Shaping a minibinder against an Fe2OG dioxygenase domain

A tryptophan near the start of the target's chain offered its broad indole ring to the binder, at one edge of a largely hydrophobic site. The target was an Fe2OG dioxygenase domain-containing protein from Ecdysozoa, and the binder was a 63-residue miniprotein. Every structure and binding change here was computed rather than measured, with outcomes reflecting how favorably each variant's predicted interface was judged.

Target sequence: MQLWEARYIHQNYFAALNGSAPIHEICRDVFDFPLMSETFCAELVEECEYYGRWSDGRNEPVESIMMFVVRYRPDEQASLRPHHDASTYSIDVALNKRGVDYEGGGVRFLRYNCTFDADTVGYSMIFPGRLTHLHEGLATTQGTRYIAVSFINP

Starting binder sequence: MARLVVILGPFTRDLDAPNLAADLGTVELPDDPTLRDLMEAQREVVKIWHEARERERRARRRR

Folding the sequences together gives this model.
């Protein structure tokens, strides 16, 4: 294990990768696994807040975005209506903690009626982005929730 | 060969309007990736971000 991996990769990632620890299928074709350390999550949030240019969704380009950080707040955008992603695969990583940093949150997959809190810091939820996985982001009711989102198109 | 472009930047949950920092690198993926392939690709994303952070830290120290 390299030094940067010891700092930034979740301590349980390699056990999940090699099969010695379980990867949870929390809904049909939706998987939850450890990816980022708490240190990485905190540093990513800190860097994004230092950069400080949070978009409100108006008049911004979208065509080349493959990874970004989303900030949810009740007084800004608290939730996301049911939708499909434009990606083949989508990955959401929880960057901070429900019950400490925010209340509410989570995701619902409507076709399968699955609800998942998505609240374990550094854990990645991976799912098909298109037609079979209509989903909604559940409301953040207090505080501020951060997630990292990756869109993957092989 | 599939390509994942890593971009660091703050963003609303409205995906139409990213506040982009930079194109930090790319990750290769097979056309029909397994879950293991996707997990490994995401570790590469973390590595690309780490290397970009190290480049930025070195640049700040030169001032």
């Amino acid at each position: 294990m390299q030094l940067w991996e010891a700092r930034y990769i979740h301590q349980n990632y390699f056990a999940a990768l090699n099969g010695s620890a379980p990867i949870h299928e929390i809904c049909r074709d939706v998987f939850d696994f450890p990816l980022m350390s708490e240190t990485f999550c905190a540093e990513l949030v800190e860097e994004c807040e230092y950069y400080g240019r949070w978009s409100d969704g108006r008049n911004e380009p979208v065509e080349s975005i493959m990874m970004f950080v989303v900030r949810y707040r009740p007084d800004e955008q608290a939730s996301l209506r049911p939708h499909h992603d434009a990606s083949t695969y989508s990955i959401d990583v929880a960057l901070n903690k429900r019950g400490v940093d925010y209340e509410g949150g989570g995701v619902r997959f409507l076709r399968y009626n699955c609800t998942f809190d998505a609240d374990t810091v550094g854990y990645s939820m991976i799912f098909p982005g298109r037609l079979t996985h209509l989903h909604e982001g559940l409301a953040t009711t207090q505080g501020t929730r951060y997630i990292a989102v990756s869109f993957i198109n092989p | 060969m599939a390509r994942l472009v890593v971009i660091l930047g703050p963003f609303t949950r409205d995906l139409d309007a990213p506040n982009l920092a930079a194109d930090l690198g790319t990750v290769e993926l097979p056309d029909d990736p397994t879950l293991r392939d996707l997990m490994e690709a995401q570790r590469e994303v973390v590595k690309i971000w780490h290397e970009a952070r190290e480049r930025e830290r070195r640049a700040r120290r030169r001032r």

In the starting design, the binder's helix ran from the target's I23 and L17 past that tryptophan, W4, to the acidic E43 and E47. Each candidate made substitutions in the working design, the best binder so far, and was compared with it.

The first candidate, R36A, was predicted to bind about equally well. The arginine had lain against the target's L17 and hydrogen-bonded to its backbone, while alanine only grazed it. The pose shifted, and the binder's R53 replaced its R60 in pairing with the target's E47. The arginine seemed dispensable, but the substitution was not kept.

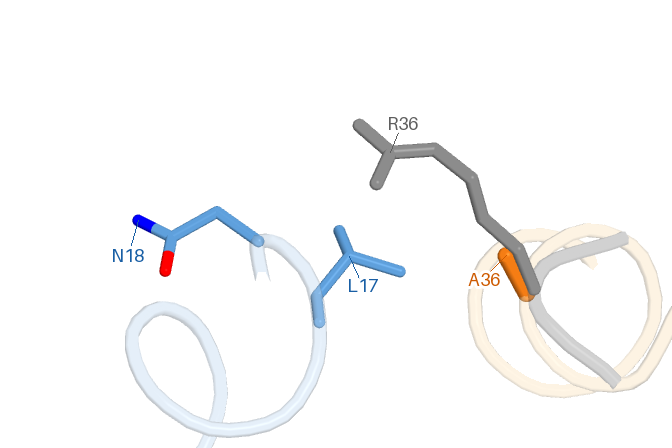
R36A near the target's L17 and N18, with the old side chain gray, the new one orange and target residues blue. These views use one predicted model apiece and draw its polar contacts as dashes; the text counts only contacts that most of the models share.

With K47R and H50L together, the modelled interaction got stronger. Arginine rested on the target's W4, as lysine had. Leucine kept histidine's contacts with the target's W4 and Y8 and also reached F40, so a nonpolar side chain may have suited this aromatic cluster. In the shifted pose, the binder's R53 also hydrogen-bonded to the target's Y8. Neither substitution was tested alone, so neither could take the credit. This candidate became the working design.

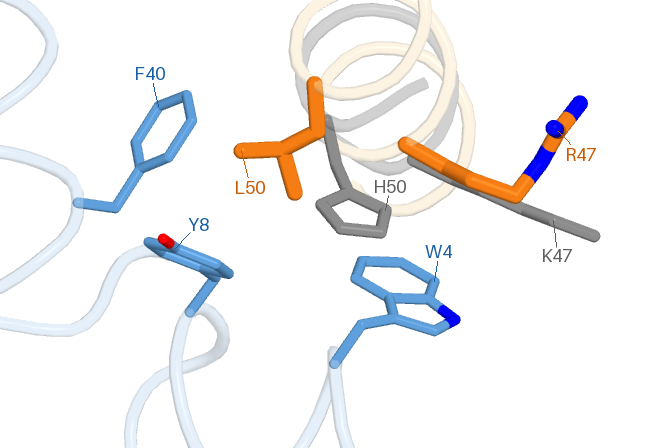
K47R and H50L with the target's W4, Y8 and F40.

F11T left predicted binding essentially unchanged. The loop phenylalanine had only brushed the target's E47 and Y51, and threonine instead hydrogen-bonded to S55. An exposed hydrogen bond competes with water, which may explain why it added nothing. The working design stood.

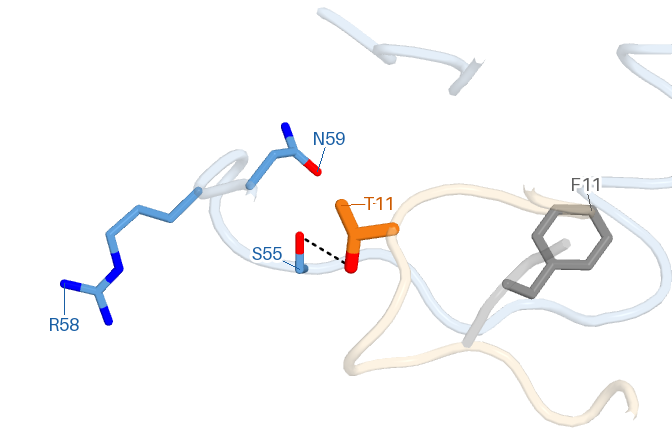
F11T by the target's S55, R58 and N59, with the old binder overlaid on the new pose.

Pairing V46I with W49Y made no real difference to the modelled interaction. Isoleucine added the target's L35 to valine's contacts with I9, M36 and F40. Tyrosine stayed on the target's F40 and L44 but lost tryptophan's contact with E47. Both preserved the hydrophobic character of the helix face, and neither was kept.

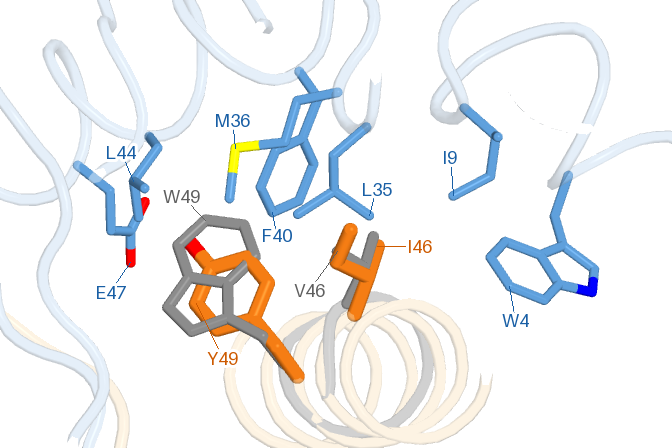
V46I and W49Y among the target's W4, I9, L35, M36, F40, L44 and E47.

The candidate combining F11T and Q42M was expected to be a comparable binder. The pose moved, and threonine now touched the target's F68. Methionine kept glutamine's packing against the target's L35 and I91 and touched S150 without the former hydrogen bond. Nonpolar contact may have offset that loss. The pair was set aside.

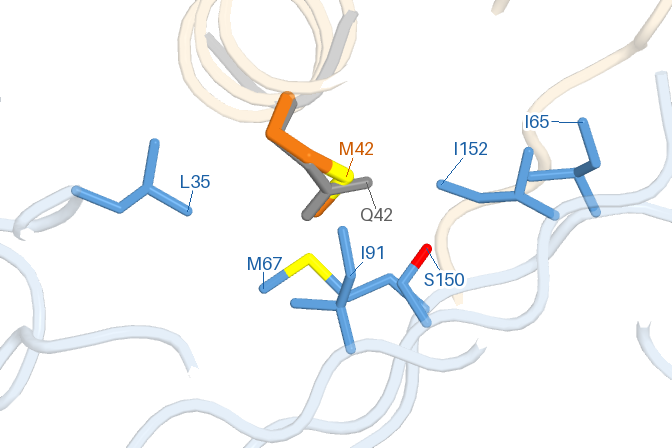
Q42M with the target's L35, I65, M67, I91, S150 and I152.

A17E was predicted to bind much as before and was not adopted. Alanine and glutamate alike barely reached the target's Y51, so the added charge had no steady partner.

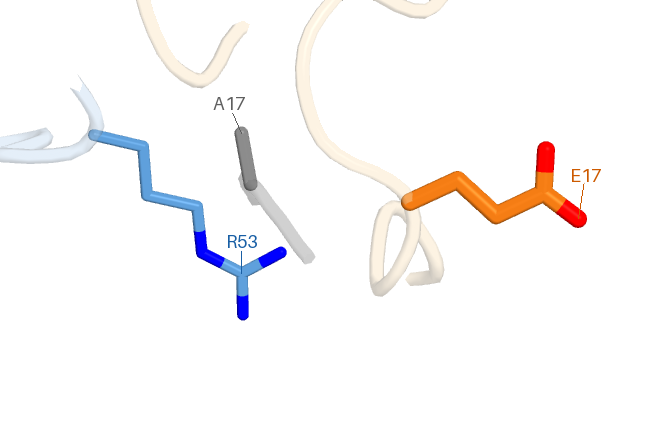
A17E and the target's R53, with the old binder overlaid on the new pose.

For A2K, the modelled interaction held level. Alanine had no steady contact, whereas lysine lay against the target's P154. As the pose shifted, the binder's L4 met the target's E63 and P154, and the binder's I7 paired backbones with the target's I65. The contacts did not explain the lack of gain, and alanine stayed.

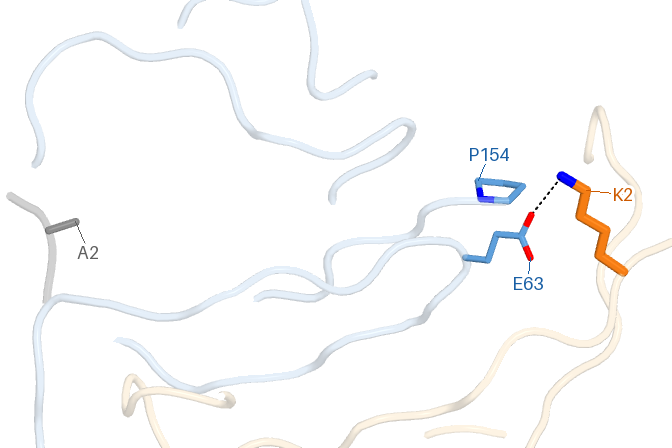
A2K near the target's E63 and P154, with the old binder overlaid on the new pose.

V5N with W49Y was expected to be neither stronger nor weaker. Binder position 5, in the strand, made no steady contact with either side chain, although the pose changed. Tyrosine again held the target's F40 and L44 while giving up E47, suggesting that a smaller aromatic ring was enough. Neither substitution went forward.

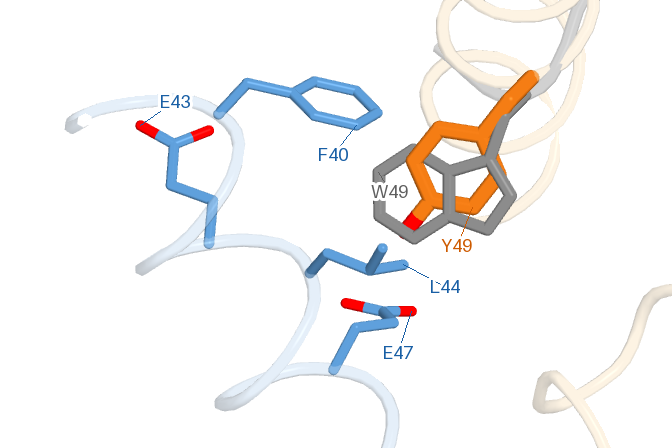
W49Y with the target's F40, E43, L44 and E47.

V46I alone was predicted to bind about as well as the working design. In a shifted pose, its extra carbon again reached the target's L35, alongside I9, M36 and F40. The pocket apparently accepted either branched side chain, and valine remained.

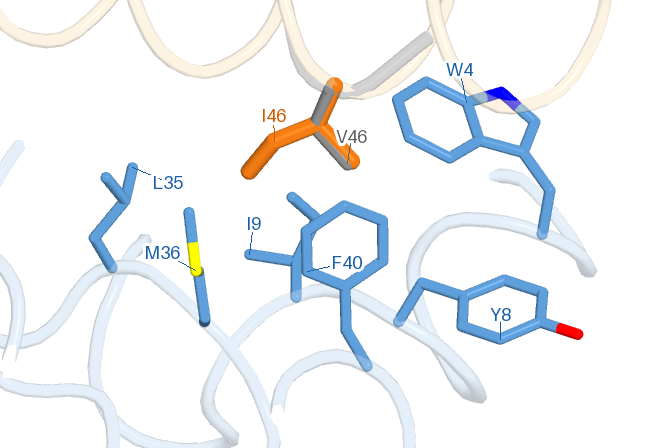
V46I among the target's W4, Y8, I9, L35, M36 and F40.

T12P brought no change in predicted binding. Proline restricts a loop's backbone, and the pose did move, but neither residue touched the target steadily. It was dropped.

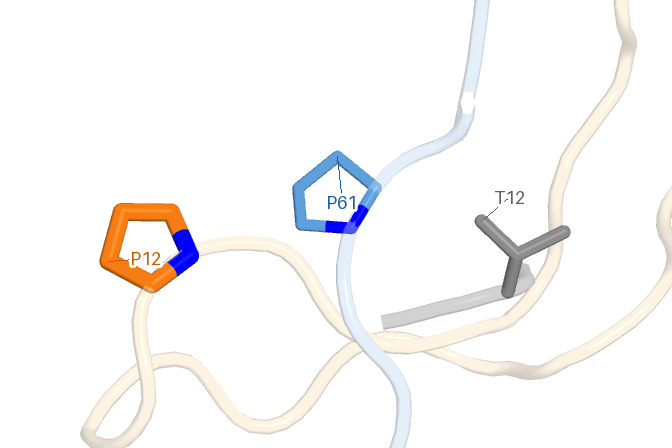
T12P near the target's P61, with the old binder overlaid on the new pose.

With D31V, the modelled interaction stayed about the same. Aspartate and valine both only skimmed the target's P154, leaving little surface for a hydrophobic group to bury. Aspartate was retained.

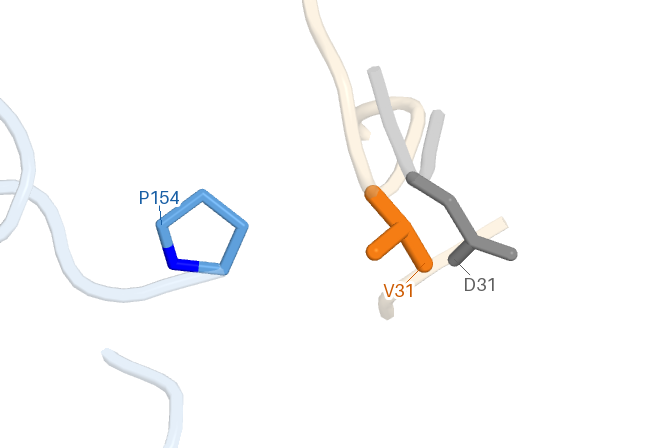
D31V beside the target's P154.

R3K was expected to be a similar binder and was not kept. It preserved the positive charge and went from no steady contact to a faint touch on the target's I65.

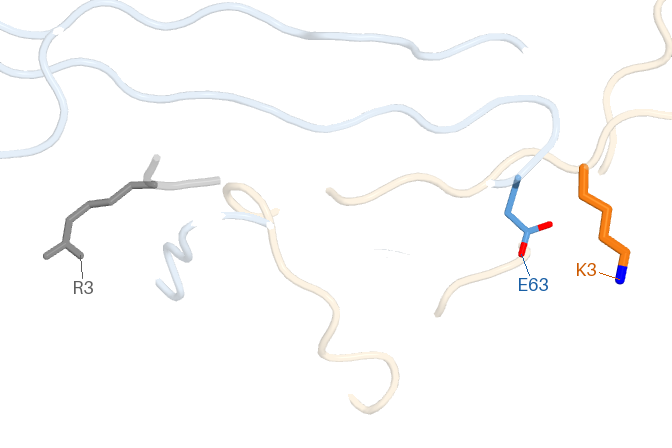
R3K and the target's E63, with the old binder overlaid on the new pose.

L38F and V45A together had little effect on predicted binding. Phenylalanine occupied leucine's place against the target's Y89, I126 and I152, while alanine lost valine's contact with I65. The binder's Q42 also lost its hydrogen bond to the target's S150. The larger ring might have offset these losses, but the pairing left that uncertain. Both were discarded.

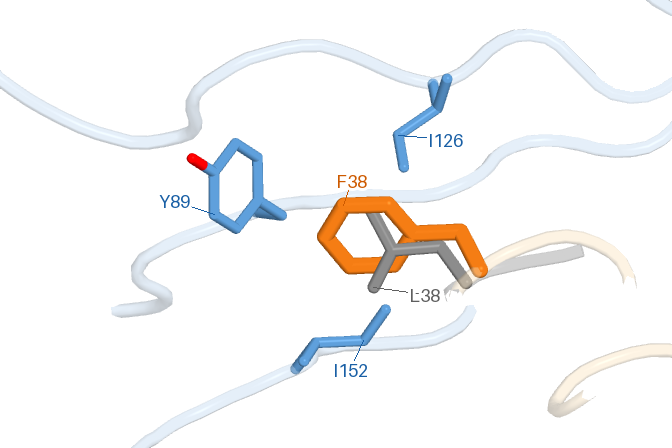
L38F against the target's Y89, I126 and I152.

D31S left the modelled interaction where it was. Serine, too, hardly touched the target's P154. Acidic, nonpolar and small polar residues had now fared alike at this peripheral position, and the working design stood.

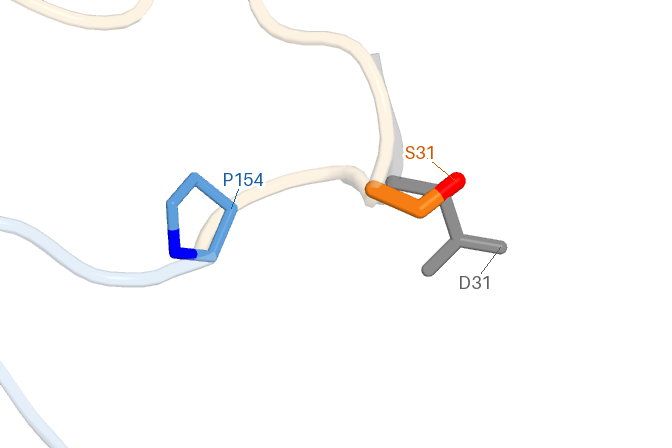
D31S beside the target's P154.

The candidate carrying R13Y and R43I was predicted to bind worse. At binder position 13, contact with the target's R58 gave way to a glancing touch on Y51. At position 43, isoleucine still packed against the target's I9, Y13 and F14, but could not reproduce arginine's salt bridge to E5 or hydrogen bond to Y13. Those polar losses were a plausible cause, though R13Y could also have contributed. Both arginines stayed.

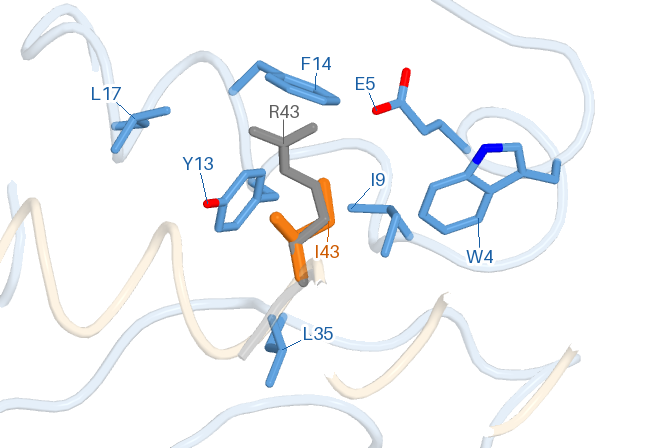
R43I among the target's W4, E5, I9, Y13, F14, L17 and L35.

L4N was expected to be a stronger binder. Leucine had made no steady contact. In a new pose, asparagine formed backbone-to-backbone hydrogen bonds with the target's S55 and R71, bonded to the R71 backbone through its side chain, and packed against R71 and Q77. The binder's neighboring R3 and V5 gained hydrogen bonds to the target's W54 and S55, respectively. Leucine has the same backbone groups, so the side-chain amide probably helped seat the strand where they could pair. This became the working design.

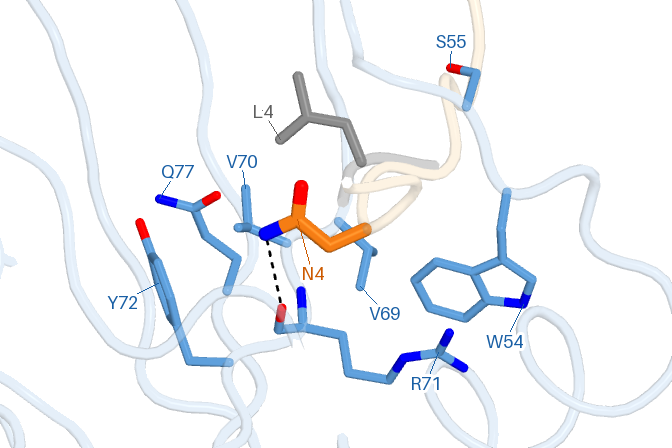
L4N with the target's W54, S55, V69, V70, R71, Y72 and Q77.

On this background, F11T was predicted to bind about the same. Phenylalanine had no steady partner, and threonine touched the target's N59, while the binder's P10 lost contact with the target's M66. Threonine's partner had differed each time, suggesting a loosely placed loop. It was not adopted.

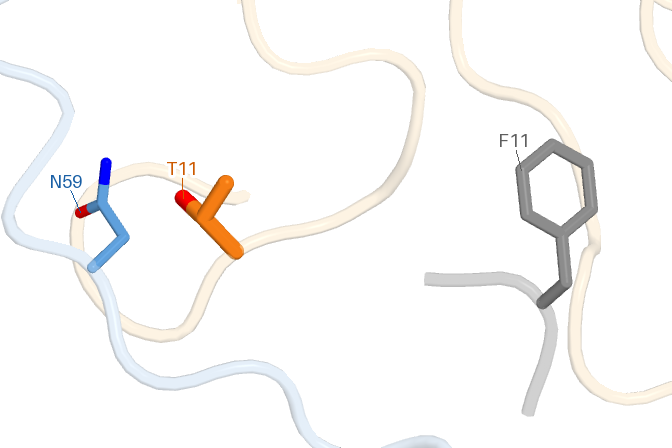
F11T near the target's N59, with the old binder overlaid on the new pose.

N4E made the modelled interaction weaker. The pose shifted, and the residue left the target's S55, R71 and Q77 to make backbone hydrogen bonds with S64 and I65. The binder's A2 and R3 lost contacts too. Glutamate's side chain, like leucine's, cannot ordinarily donate a hydrogen bond, which may be why neither held the strand as asparagine did. Asparagine was kept.

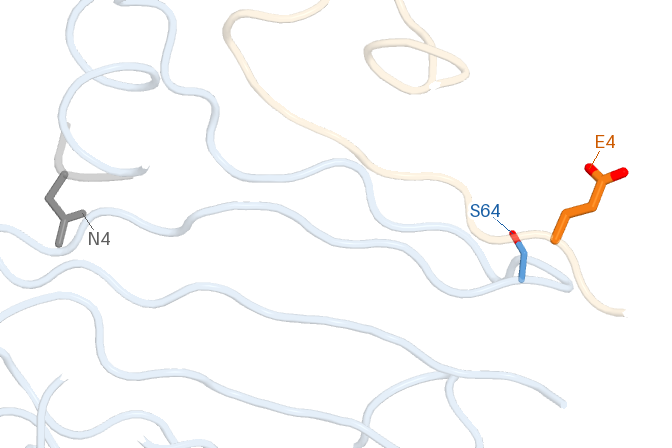
N4E and the target's S64, with the old binder overlaid on the new pose.

R43L was expected to be a weaker binder and was rejected. Leucine preserved packing on the target's I9, Y13 and F14 but lost the salt bridge to E5 and the hydrogen bond to Y13, and a few contacts elsewhere slipped. With isoleucine having lost the same bonds, this suggested that the position needed arginine's charged tip as well as its nonpolar stem.

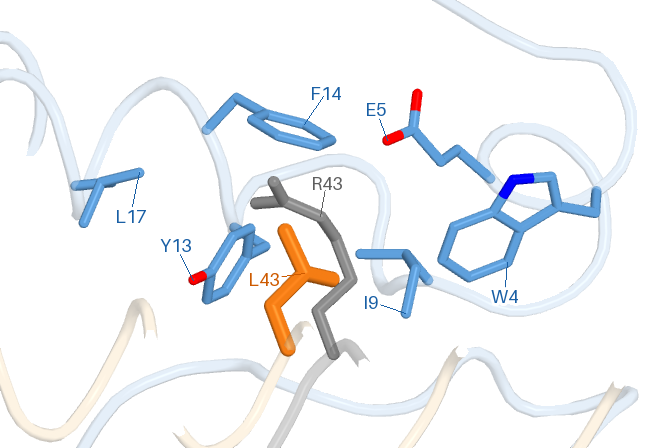
R43L among the target's W4, E5, I9, Y13, F14 and L17.

The best design overall carried L4N, K47R and H50L. It was predicted to bind far better than the start, with a confidently modelled interface.

Final binder sequence: MARNVVILGPFTRDLDAPNLAADLGTVELPDDPTLRDLMEAQREVVRIWLEARERERRARRRR

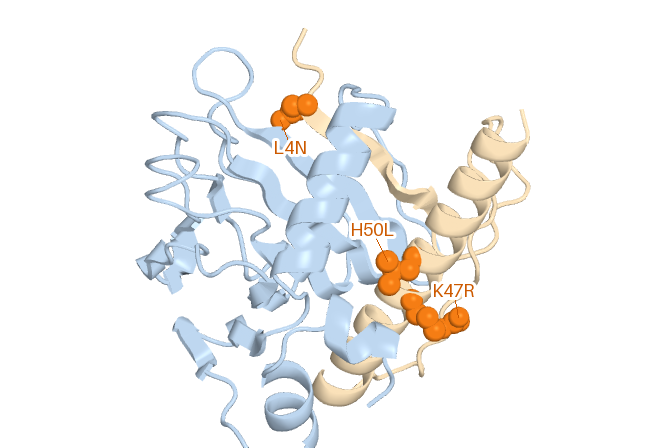
The final complex, with the target pale blue, the binder pale orange and side chains that differ from the start as orange spheres.

For this target, the predictions favored a strand and a helix working together. The binder's strand paired its backbone with the target's S55, R71, V69 and M67, with asparagine preferred at binder position 4 and the nonpolar V6 and L8 packed alongside. On the helix, the binder's L35, L38, M39, V46 and W49 covered hydrophobic target surface, and similar side chains were tolerated at 38, 46 and 49. The binder's R47 and L50 were favored as a pair at the target's W4, Y8 and F40, and arginine was preferred at binder position 43, facing the target's E5 and Y13.

The predictions argued against leucine or glutamate at binder position 4 and against a purely aliphatic side chain at 43. They offered little return for the loop substitutions tried at 2, 3, 11, 12, 17 and 31.